The target is an Ig-like domain-containing protein from Osteoglossocephalai: MTVEWLRPDLTQANRLVHLYEGHKDRNEAQIKSYRGRTGLFKEELQKGNTSLKLSAVQPSDEGDYKCLIQSDGDVWVI

The starting binder is an antibody Fv: VH: EVQLQESGTELVKPGASVKISCKASGYSFFLNESHWVKQRPEQGLEWIGYIDLETGVIKYNEKFKVKATLTADQSSSTAYMQLNSLTSEDSAVYFCKRSLFGFGGPDYWGQGTTLTVSS VL: DIELTQSPSSLSASLGGKVTITCKASQDVSKNLGWYQHKPGKGPRLLIHYASSLKPGIPSRFRGSGSGRDYSFSISNLEGGDIATYYCLQEYLDITFGGGTKLEIK

In silico complex, binder last:
């Protein structure tokens, strides 16, 4: 199961807010301003809740967010 | 299934303009970004730009900002690229790509449109 | 523009072998780098995203790694179907392709 949170409203090519892949956070490609400030609720993932946790909120965090969920080749957009 | 159909092969004279189309069929309403890529034989791939079919936002590779004009018709799920003031340097295969976000999401490509510019 | 220098420009290898292709960016792209396979007469196919994330349906004998400015891509256990041109692509600030590597299998 892969969970990917994105900022599609940003004008730069890199729009990755948070990546969960292979049962762990993989945020090396994350937008630098989000580093250290994002997470998922890991116990909620098995219940289908992929909500993004964002700490130390900044004005630049305001915008449109989208979530891509991939499981066994299927893709969902929230 | 999503399929992308590009317009057919074009043979044109220098100085003319051409408009290439890319129509998505199937379950494609969520694939809002239409990207265009140039491939010259033996020279590789170059990104031209994209248009968001829902918002109309356009981004160009600066190299192509004058050469190319991107438009779209959301109701027909069709993106267009017009190439102006054609020269032999514009002879290439042109691919369209539809995606959710850039190059990383679901990856749908057209078959390519071959453009030949000759006198 | 962020430039990608892809090496080598061509390769020849044996069936069952392994090849490695490198891609060096002109600046840090923070793992916003992917690898495409392109066969004549077909559209490109994304193999790897975010430097090392294998796309669904792509065999694990394809592998990517790297960080910062320096990235590599490898194909193990080469098959005839791997004859293609391979490209790195970065999408950090802008979007650019590497020069490509033409793979031949003898």
């Amino acid at each position: 199961m892969t969970v990917e949170w994105l900022r599609p409203d940003l004008t730069q090519a890199n729009r990755l807010v948070h990546l969960y892949e292979g049962h762990k956070d993989r945020n090396e490609a994350q937008i630098k301003s989000y580093r250290g400030r994002t997470g998922l609720f890991k116990e909620e993932l098995q219940k289908g809740n992929t909500s993004l946790k964002l700490s130390a909120v900044q004005p630049s965090d305001e915008g449109d967010y989208k979530c891509l969920i991939q499981s066994d080749g299927d893709v969902w957009v929230i | 299934e999503v399929q992308l159909q590009e317009s057919g092969t074009e043979l044109v004279k220098p100085g003319a303009s051409v408009k290439i189309s890319c129509k998505a069929s199937g379950y494609s309403f969520f694939l809002n970004e239409s990207h265009w890529v140039k491939q010259r034989p033996e020279q590789g791939l170059e990104w031209i730009g994209y248009i968001d079919l829902e918002t109309g936002v356009i981004k160009y590779n600066e190299k192509f900002k004058v050469k190319a004009t991107l438009t779209a018709d959301q109701s027909s799920s069709t993106a267009y690229m017009q190439l102006n003031s054609l020269t032999s340097e514009d002879s290439a295969v042109y691919f369209c790509k539809r995606s959710l976000f850039g190059f990383g999401g679901p990856d749908y490509w057209g078959q390519g449109t071959t453009l030949t510019v000759s006198s | 523009d962020i430039e990608l220098t892809q090496s080598p420009s061509s390769l020849s290898a044996s069936l069952g072998g392994k090849v490695t292709i490198t891609c060096k960016a002109s600046q840090d792209v923070s793992k916003n780098l992917g690898w495409y396979q392109h066969k004549p007469g077909k559209g490109p196919r994304l193999l790897i995203h975010y430097a090392s994330s294998l796309k669904p349906g792509i065999p694990s004998r394809f592998r990517g790694s790297g960080s910062g400015r320096d990235y590599s891509f490898s194909i193990s256990n080469l098959e005839g179907g791997d004859i293609a041109t391979y490209y790195c692509l970065q999408e950090y600030l802008d979007i650019t392709f590497g020069g490509g590597t033409k793979l031949e299998i003898k």

The site combines a largely hydrophobic strand surface (L6, L19, L68, V75, V77, with charged E4 and K66) and polar loops carrying A13, N14, R15, E21, R26 and E28. Binder residues are marked heavy or light, unmarked residues are the target's, and numbering is sequential along each chain. All structures and changes in binding here are predictions, not measurements. Each mutant is compared with the parent, the best design so far.

Light N32L replaces a CDR-L1 asparagine that rests against N14. Predicted binding is weaker, and the model finds no reliable pose. Leucine cannot hydrogen-bond as an amide does, which may matter beside this polar loop.

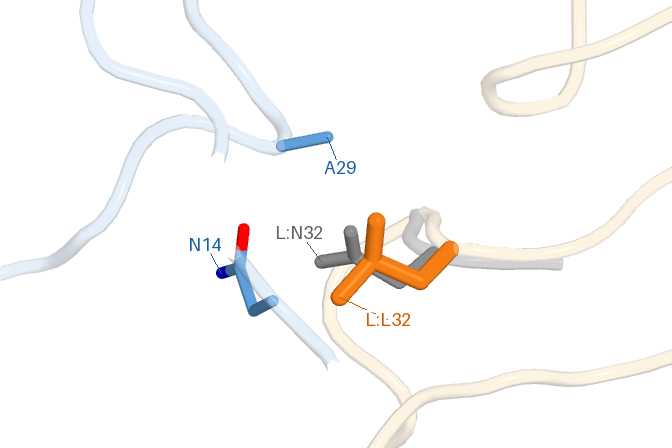
Light N32L near N14 and A29, with the old side chain gray, the new one orange and target residues blue. Only one of the repeated predictions is pictured each time, with dashes for its possible hydrogen bonds; the text follows the consensus of the predictions, so the two can differ.

Light Y92S shrinks a CDR-L3 tyrosine that lies against N14 and pairs its backbone with those of A13 and N14. The predicted effect is strongly negative, with no dependable pose. In this parent, the ring may help hold the loop in place.

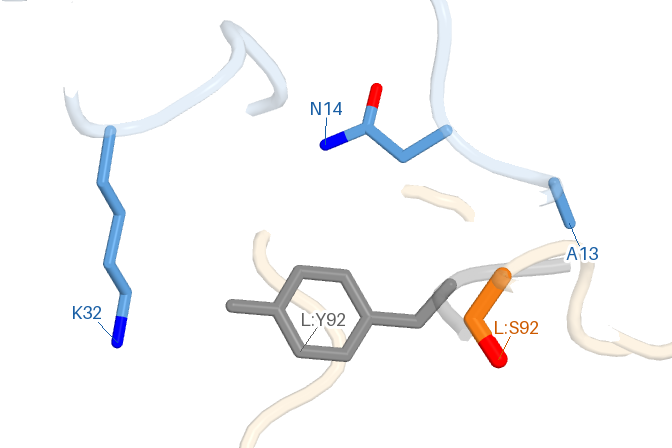
Light Y92S laid onto the parent's pose, with A13, N14 and K32.

Light S30Y, Y50Q and P56L come together. The serine hydrogen-bonds to R35 and the E28 backbone, the tyrosine bonds to E4 and covers L16, L19 and A29, and the proline grazes Q70. This mutant is less likely to bind, by the model. Its placement is uncertain, so the blame cannot be divided.

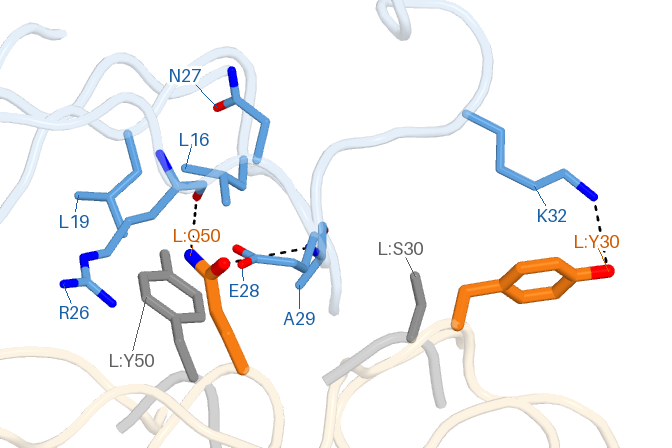
Light Y50Q and S30Y with L16, L19, R26, E28, A29 and K32.

Heavy G104A, at a CDR-H3 position without lasting target contact, is paired with light N32L beside N14. The pair is predicted to destabilize the complex, and no clear pose emerges. Light N32L is unfavorable alone, so this says little about the alanine.

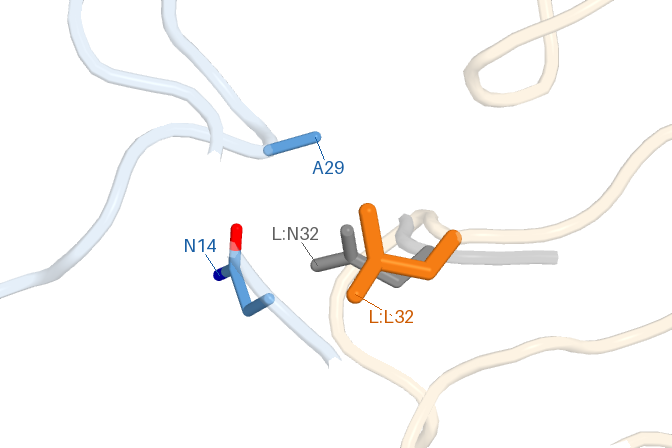
Light N32L beside N14 and A29.

Light L93F changes a residue that bonds backbone to backbone with A13. Predicted binding is much weaker. There is no trustworthy pose to explain it, though a bulky ring could disturb that pairing.

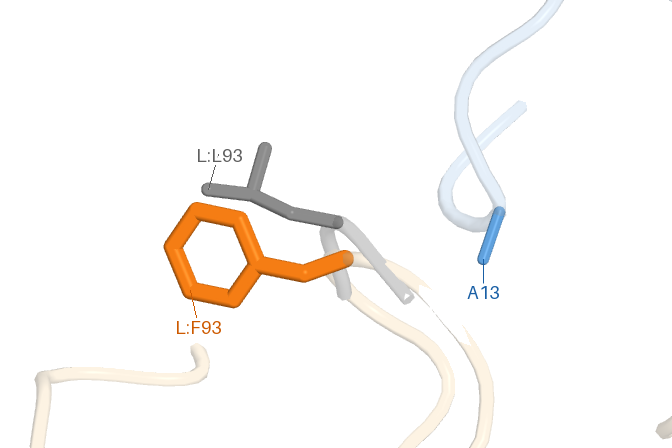
Light L93F overlaid on the parent's pose, beside A13.

Light S30Y alone removes the serine that bonds to E28 and R35. The predicted effect is negative. The tyrosine instead lies against K32 and hydrogen-bonds to it, apparently a poor trade for the serine's bonds.

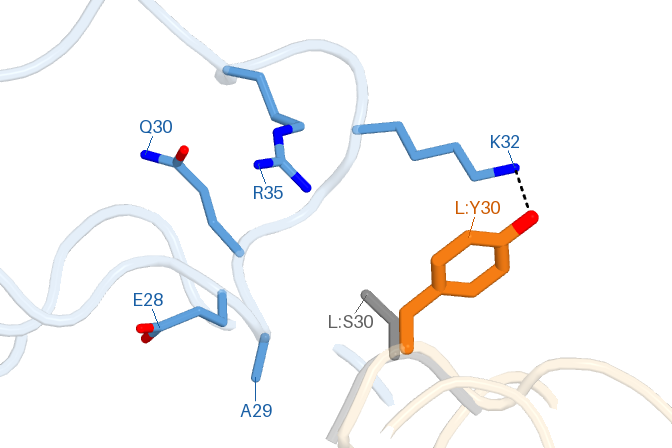
Light S30Y among E28, A29, Q30, K32 and R35.

Heavy F101G removes a ring seated on L6, P8 and K66. With it come light S52Y, where serine skims R26, and light E91M, where the backbone pairs with N14. Predicted binding is stronger, and this becomes the parent. The glycine only brushes R15, light Y52 leans on R26, and light M91 keeps the backbone bond. Heavy Y50 gains a hydrogen bond to R15, while heavy P106 leaves V75. An aromatic ring suits arginine's flat end, and glycine may let CDR-H3 resettle, but no substitution is tested alone.

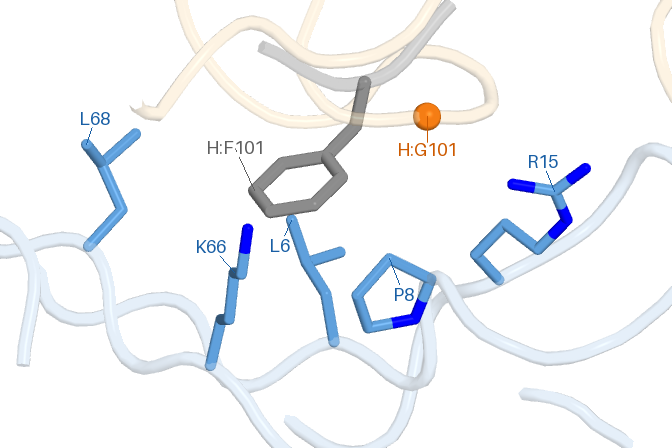
Heavy F101G with L6, P8, R15, K66 and L68.

Heavy F103N, light N32E and light S53T alter, respectively, a glancing contact with E4, a hydrogen bond to N14 and one to E21. By the model, this mutant is far less likely to bind, and it has no convincing pose. Added negative charge near the acidic loop around E28 is one possible cause among several.

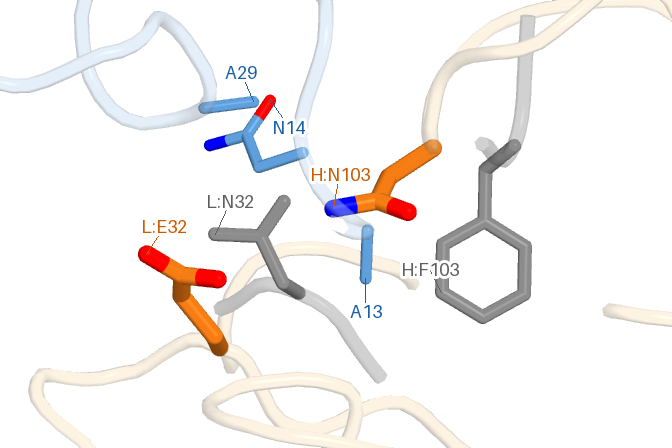
Light N32E and heavy F103N with A13, N14 and A29.

Light Y50P takes away the CDR-L2 tyrosine spanning E4, L16, L19 and A29. It is predicted to destabilize the complex severely. Proline reaches only A29, and nearby light-chain contacts with R26, E21 and Q70 disappear. New heavy-chain contacts with R15 and K66 do not compensate, suggesting that the tyrosine anchors its whole loop.

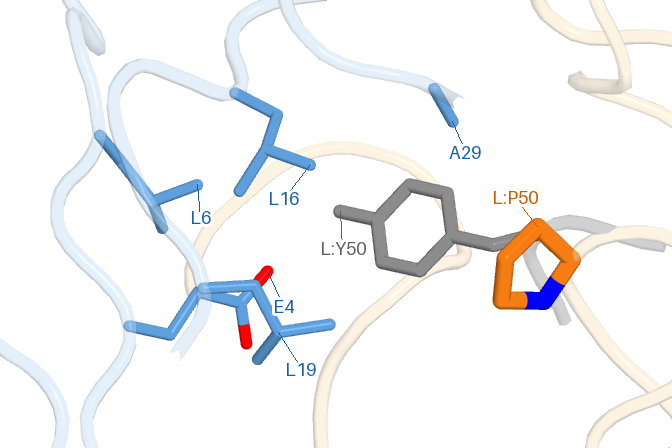
Light Y50P with E4, L6, L16, L19 and A29.

Light Y92W enlarges the residue whose backbone pairs with A13 and N14. Predicted binding is essentially unchanged, so the parent stays. Tryptophan keeps the N14 bond and lies against that residue but loses the A13 bond, while light S30 gains one to the E28 backbone. These exchanges may roughly cancel.

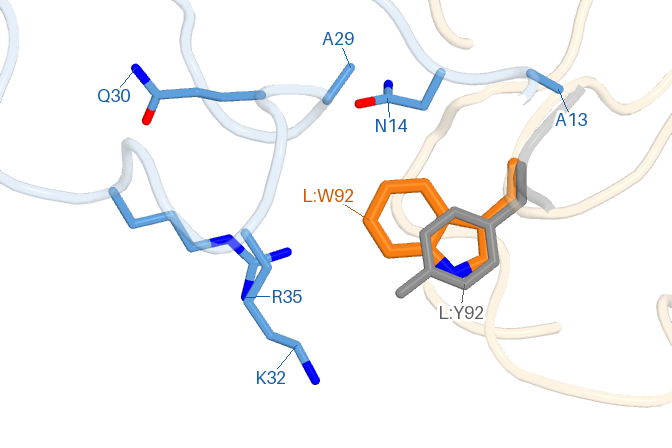
Light Y92W with A13, N14, A29, Q30, K32 and R35.

Heavy G102N and F103Y change residues in faint contact with A13 and R15, and with E4, while light Y50N replaces the ring over L16 and L19. The predicted effect is negative. Heavy N102 bonds to the A13 backbone, heavy Y103 bonds to N14 and meets L16, and salt bridges form elsewhere to K66 and K32. Light N50, however, loses E4 and hardly reaches L19 and A29, which probably outweighs those gains.

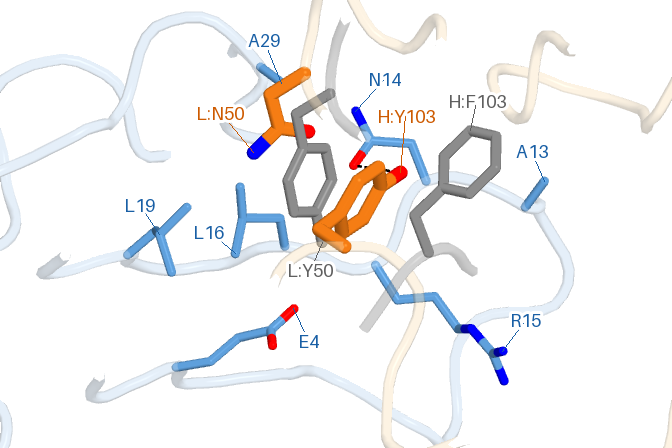
Light Y50N and heavy F103Y with E4, N14, L16, L19 and A29.

Light Y92A cuts the side chain at the A13 and N14 backbone pairing down to a methyl. Binding becomes less likely, by the model. The pairing is lost, and light N32 shifts its packing from N14 to A29. Alanine seems unable to keep the loop in register in this parent.

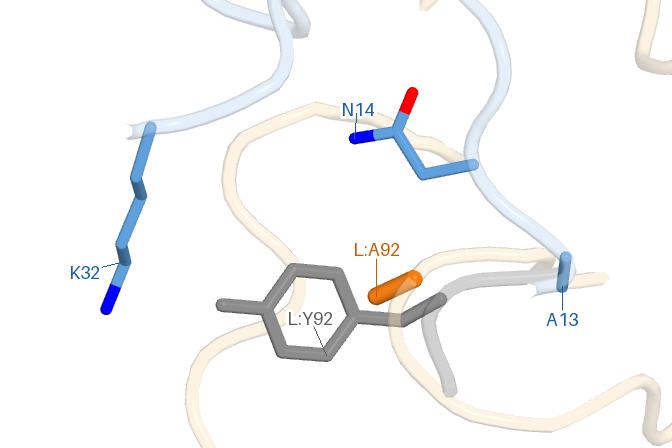
Light Y92A beside A13, N14 and K32.

Light N32L and Y52S remove the amide bonded to N14 and the ring against R26. Predicted binding weakens. Leucine still touches N14, but the serine has no stable partner. Light M91 and Y92 lose their backbone bonds to N14, and light I95 leaves A13. This fits the idea that the asparagine helps align CDR-L3 with the target, although losing the ring may also count.

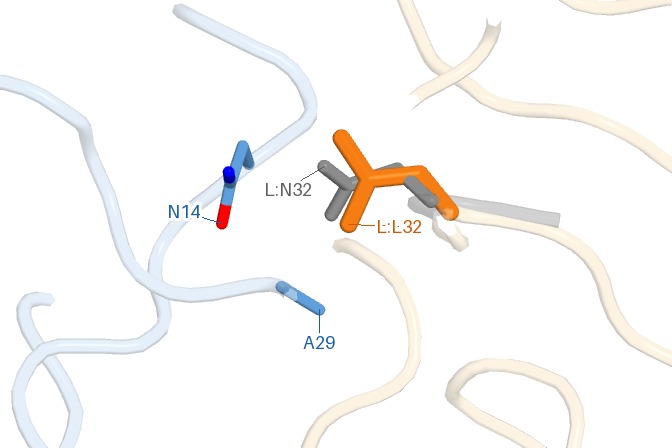
Light N32L with N14 and A29.

Heavy K59P changes a lysine that just reaches T11, and light S53N a serine bonded to E21. Together they are predicted to destabilize the complex. Proline still skims T11, while asparagine touches E21 without the hydrogen bond. Light Y52 leaves R26 and heavy F30 leaves V77, despite heavy-chain gains at K66, P8 and D9. Serine may simply fit better beside E21, but the proline could share the blame.

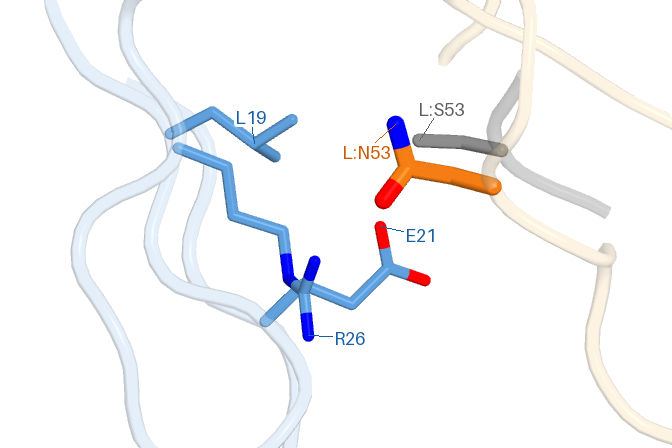
Light S53N near L19, E21 and R26.

Heavy L100P replaces a CDR-H3 leucine that now sits against L6. The predicted effect is positive, and the substitution is carried forward. Proline settles on L68, and its backbone hydrogen-bonds to K66. Heavy T55, V57 and P106 pick up P8, D9 and V75, while light P56 leaves Q70. Proline's restricted backbone may favor a loop shape that suits the strands.

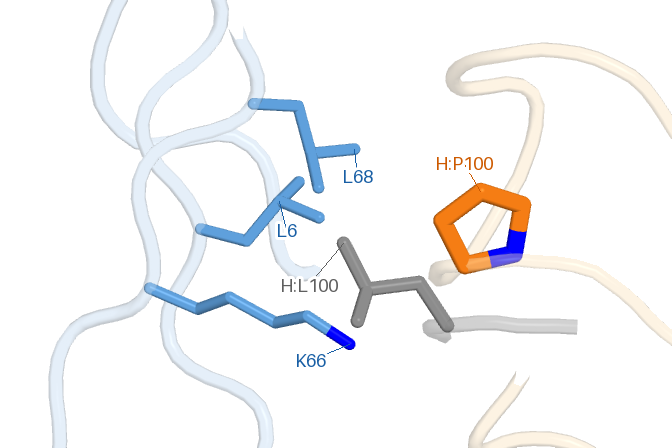
Heavy L100P with L6, K66 and L68.

Heavy G104A and light Y92S are combined. The glycine grazes E4 and L68, and the tyrosine bonds to K32 as well as the A13 and N14 backbones. The pair is predicted to stabilize the complex and is kept. Heavy A104 rests on E4, with backbone hydrogen bonds to E4 and Q70, and light S92 retains the N14 bond. Light K31 gains a salt bridge to E28 and light Y50 a backbone bond to R26. Light N32 moves from N14 to A29, and the CDR-L3 backbone bonds to A13 go.

Both substitutions appear in unfavorable mutants above, so context matters. Perhaps a better seated CDR-H3 makes the light Y92 ring dispensable, but neither substitution is isolated in this parent.

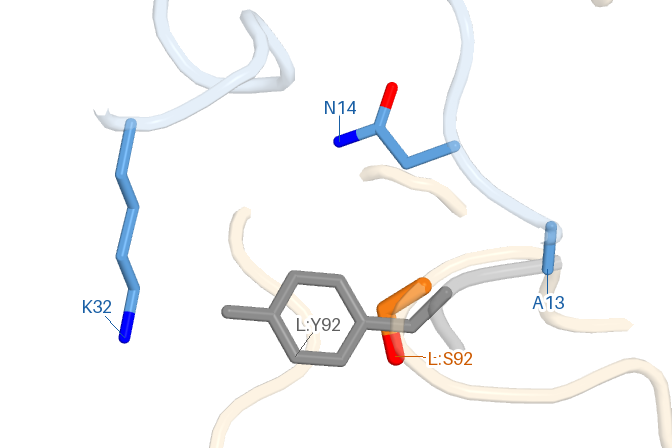
Light Y92S with A13, N14 and K32.

Light Y50Q replaces the tyrosine that bonds to E4 and R26 and covers L16, L19 and A29. Predicted binding is far weaker. Glutamine keeps only A29, heavy A104 loses its packing against E4, and light S53 loses a bond to R26. A flexible amide apparently cannot replace a ring that covers leucines while presenting a hydroxyl to an acid.

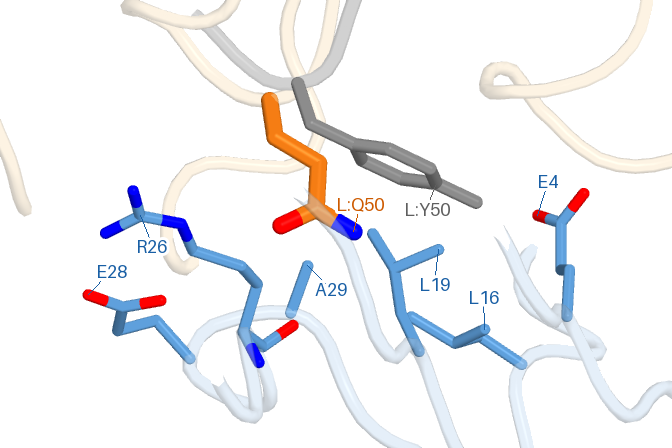
Light Y50Q with E4, L16, L19, R26, E28 and A29.

The best design overall carries heavy L100P, F101G and G104A with light S52Y, E91M and Y92S. Its predicted binding is much stronger than the starting design's, and its interface is modelled with confidence.

Its sequence is: VH: EVQLQESGTELVKPGASVKISCKASGYSFFLNESHWVKQRPEQGLEWIGYIDLETGVIKYNEKFKVKATLTADQSSSTAYMQLNSLTSEDSAVYFCKRSPGGFAGPDYWGQGTTLTVSS VL: DIELTQSPSSLSASLGGKVTITCKASQDVSKNLGWYQHKPGKGPRLLIHYAYSLKPGIPSRFRGSGSGRDYSFSISNLEGGDIATYYCLQMSLDITFGGGTKLEIK

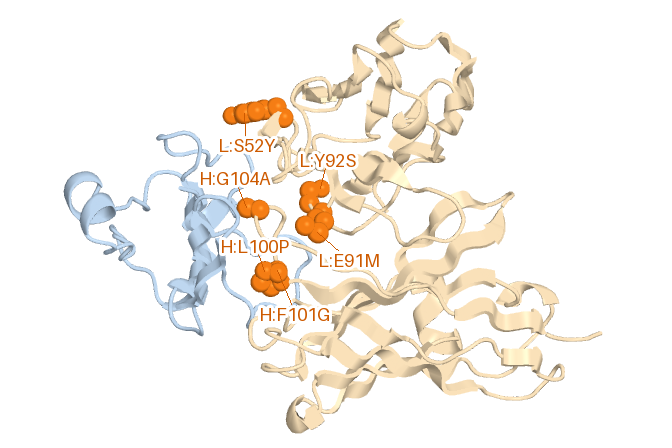
The final complex, with the target pale blue, the binder pale orange and side chains that differ from the start as orange spheres.

For this target, the predictions most consistently favor tyrosine at light 50, covering L16, L19 and A29 and bonding to E4. Around it, the favored design uses light Y52 against R26, a small hydroxyl at light S53 for E21 and R26, and a positive charge at light K31 for E28. At the target's A13 to R15 loop, the predictions favor asparagine at light 32 and a backbone bond from light 92 to N14, with acidic heavy E33 and aromatic heavy Y50 holding R15. On the strands, they favor compact CDR-H3 residues: proline at heavy 100 for K66 and L68 and, on evidence from combinations only, glycine at heavy 101 and alanine at heavy 104. Heavy F30 and P106 cover the V75 and V77 patch.

The predictions argue against proline or amides at light 50, leucine at light 32, tyrosine at light 30 and phenylalanine at light 93. Replacing light S53 also looks risky, though it is never changed alone. Small residues at light 92 are unfavorable as single substitutions, and serine there is favored only alongside heavy G104A in the remodelled parent.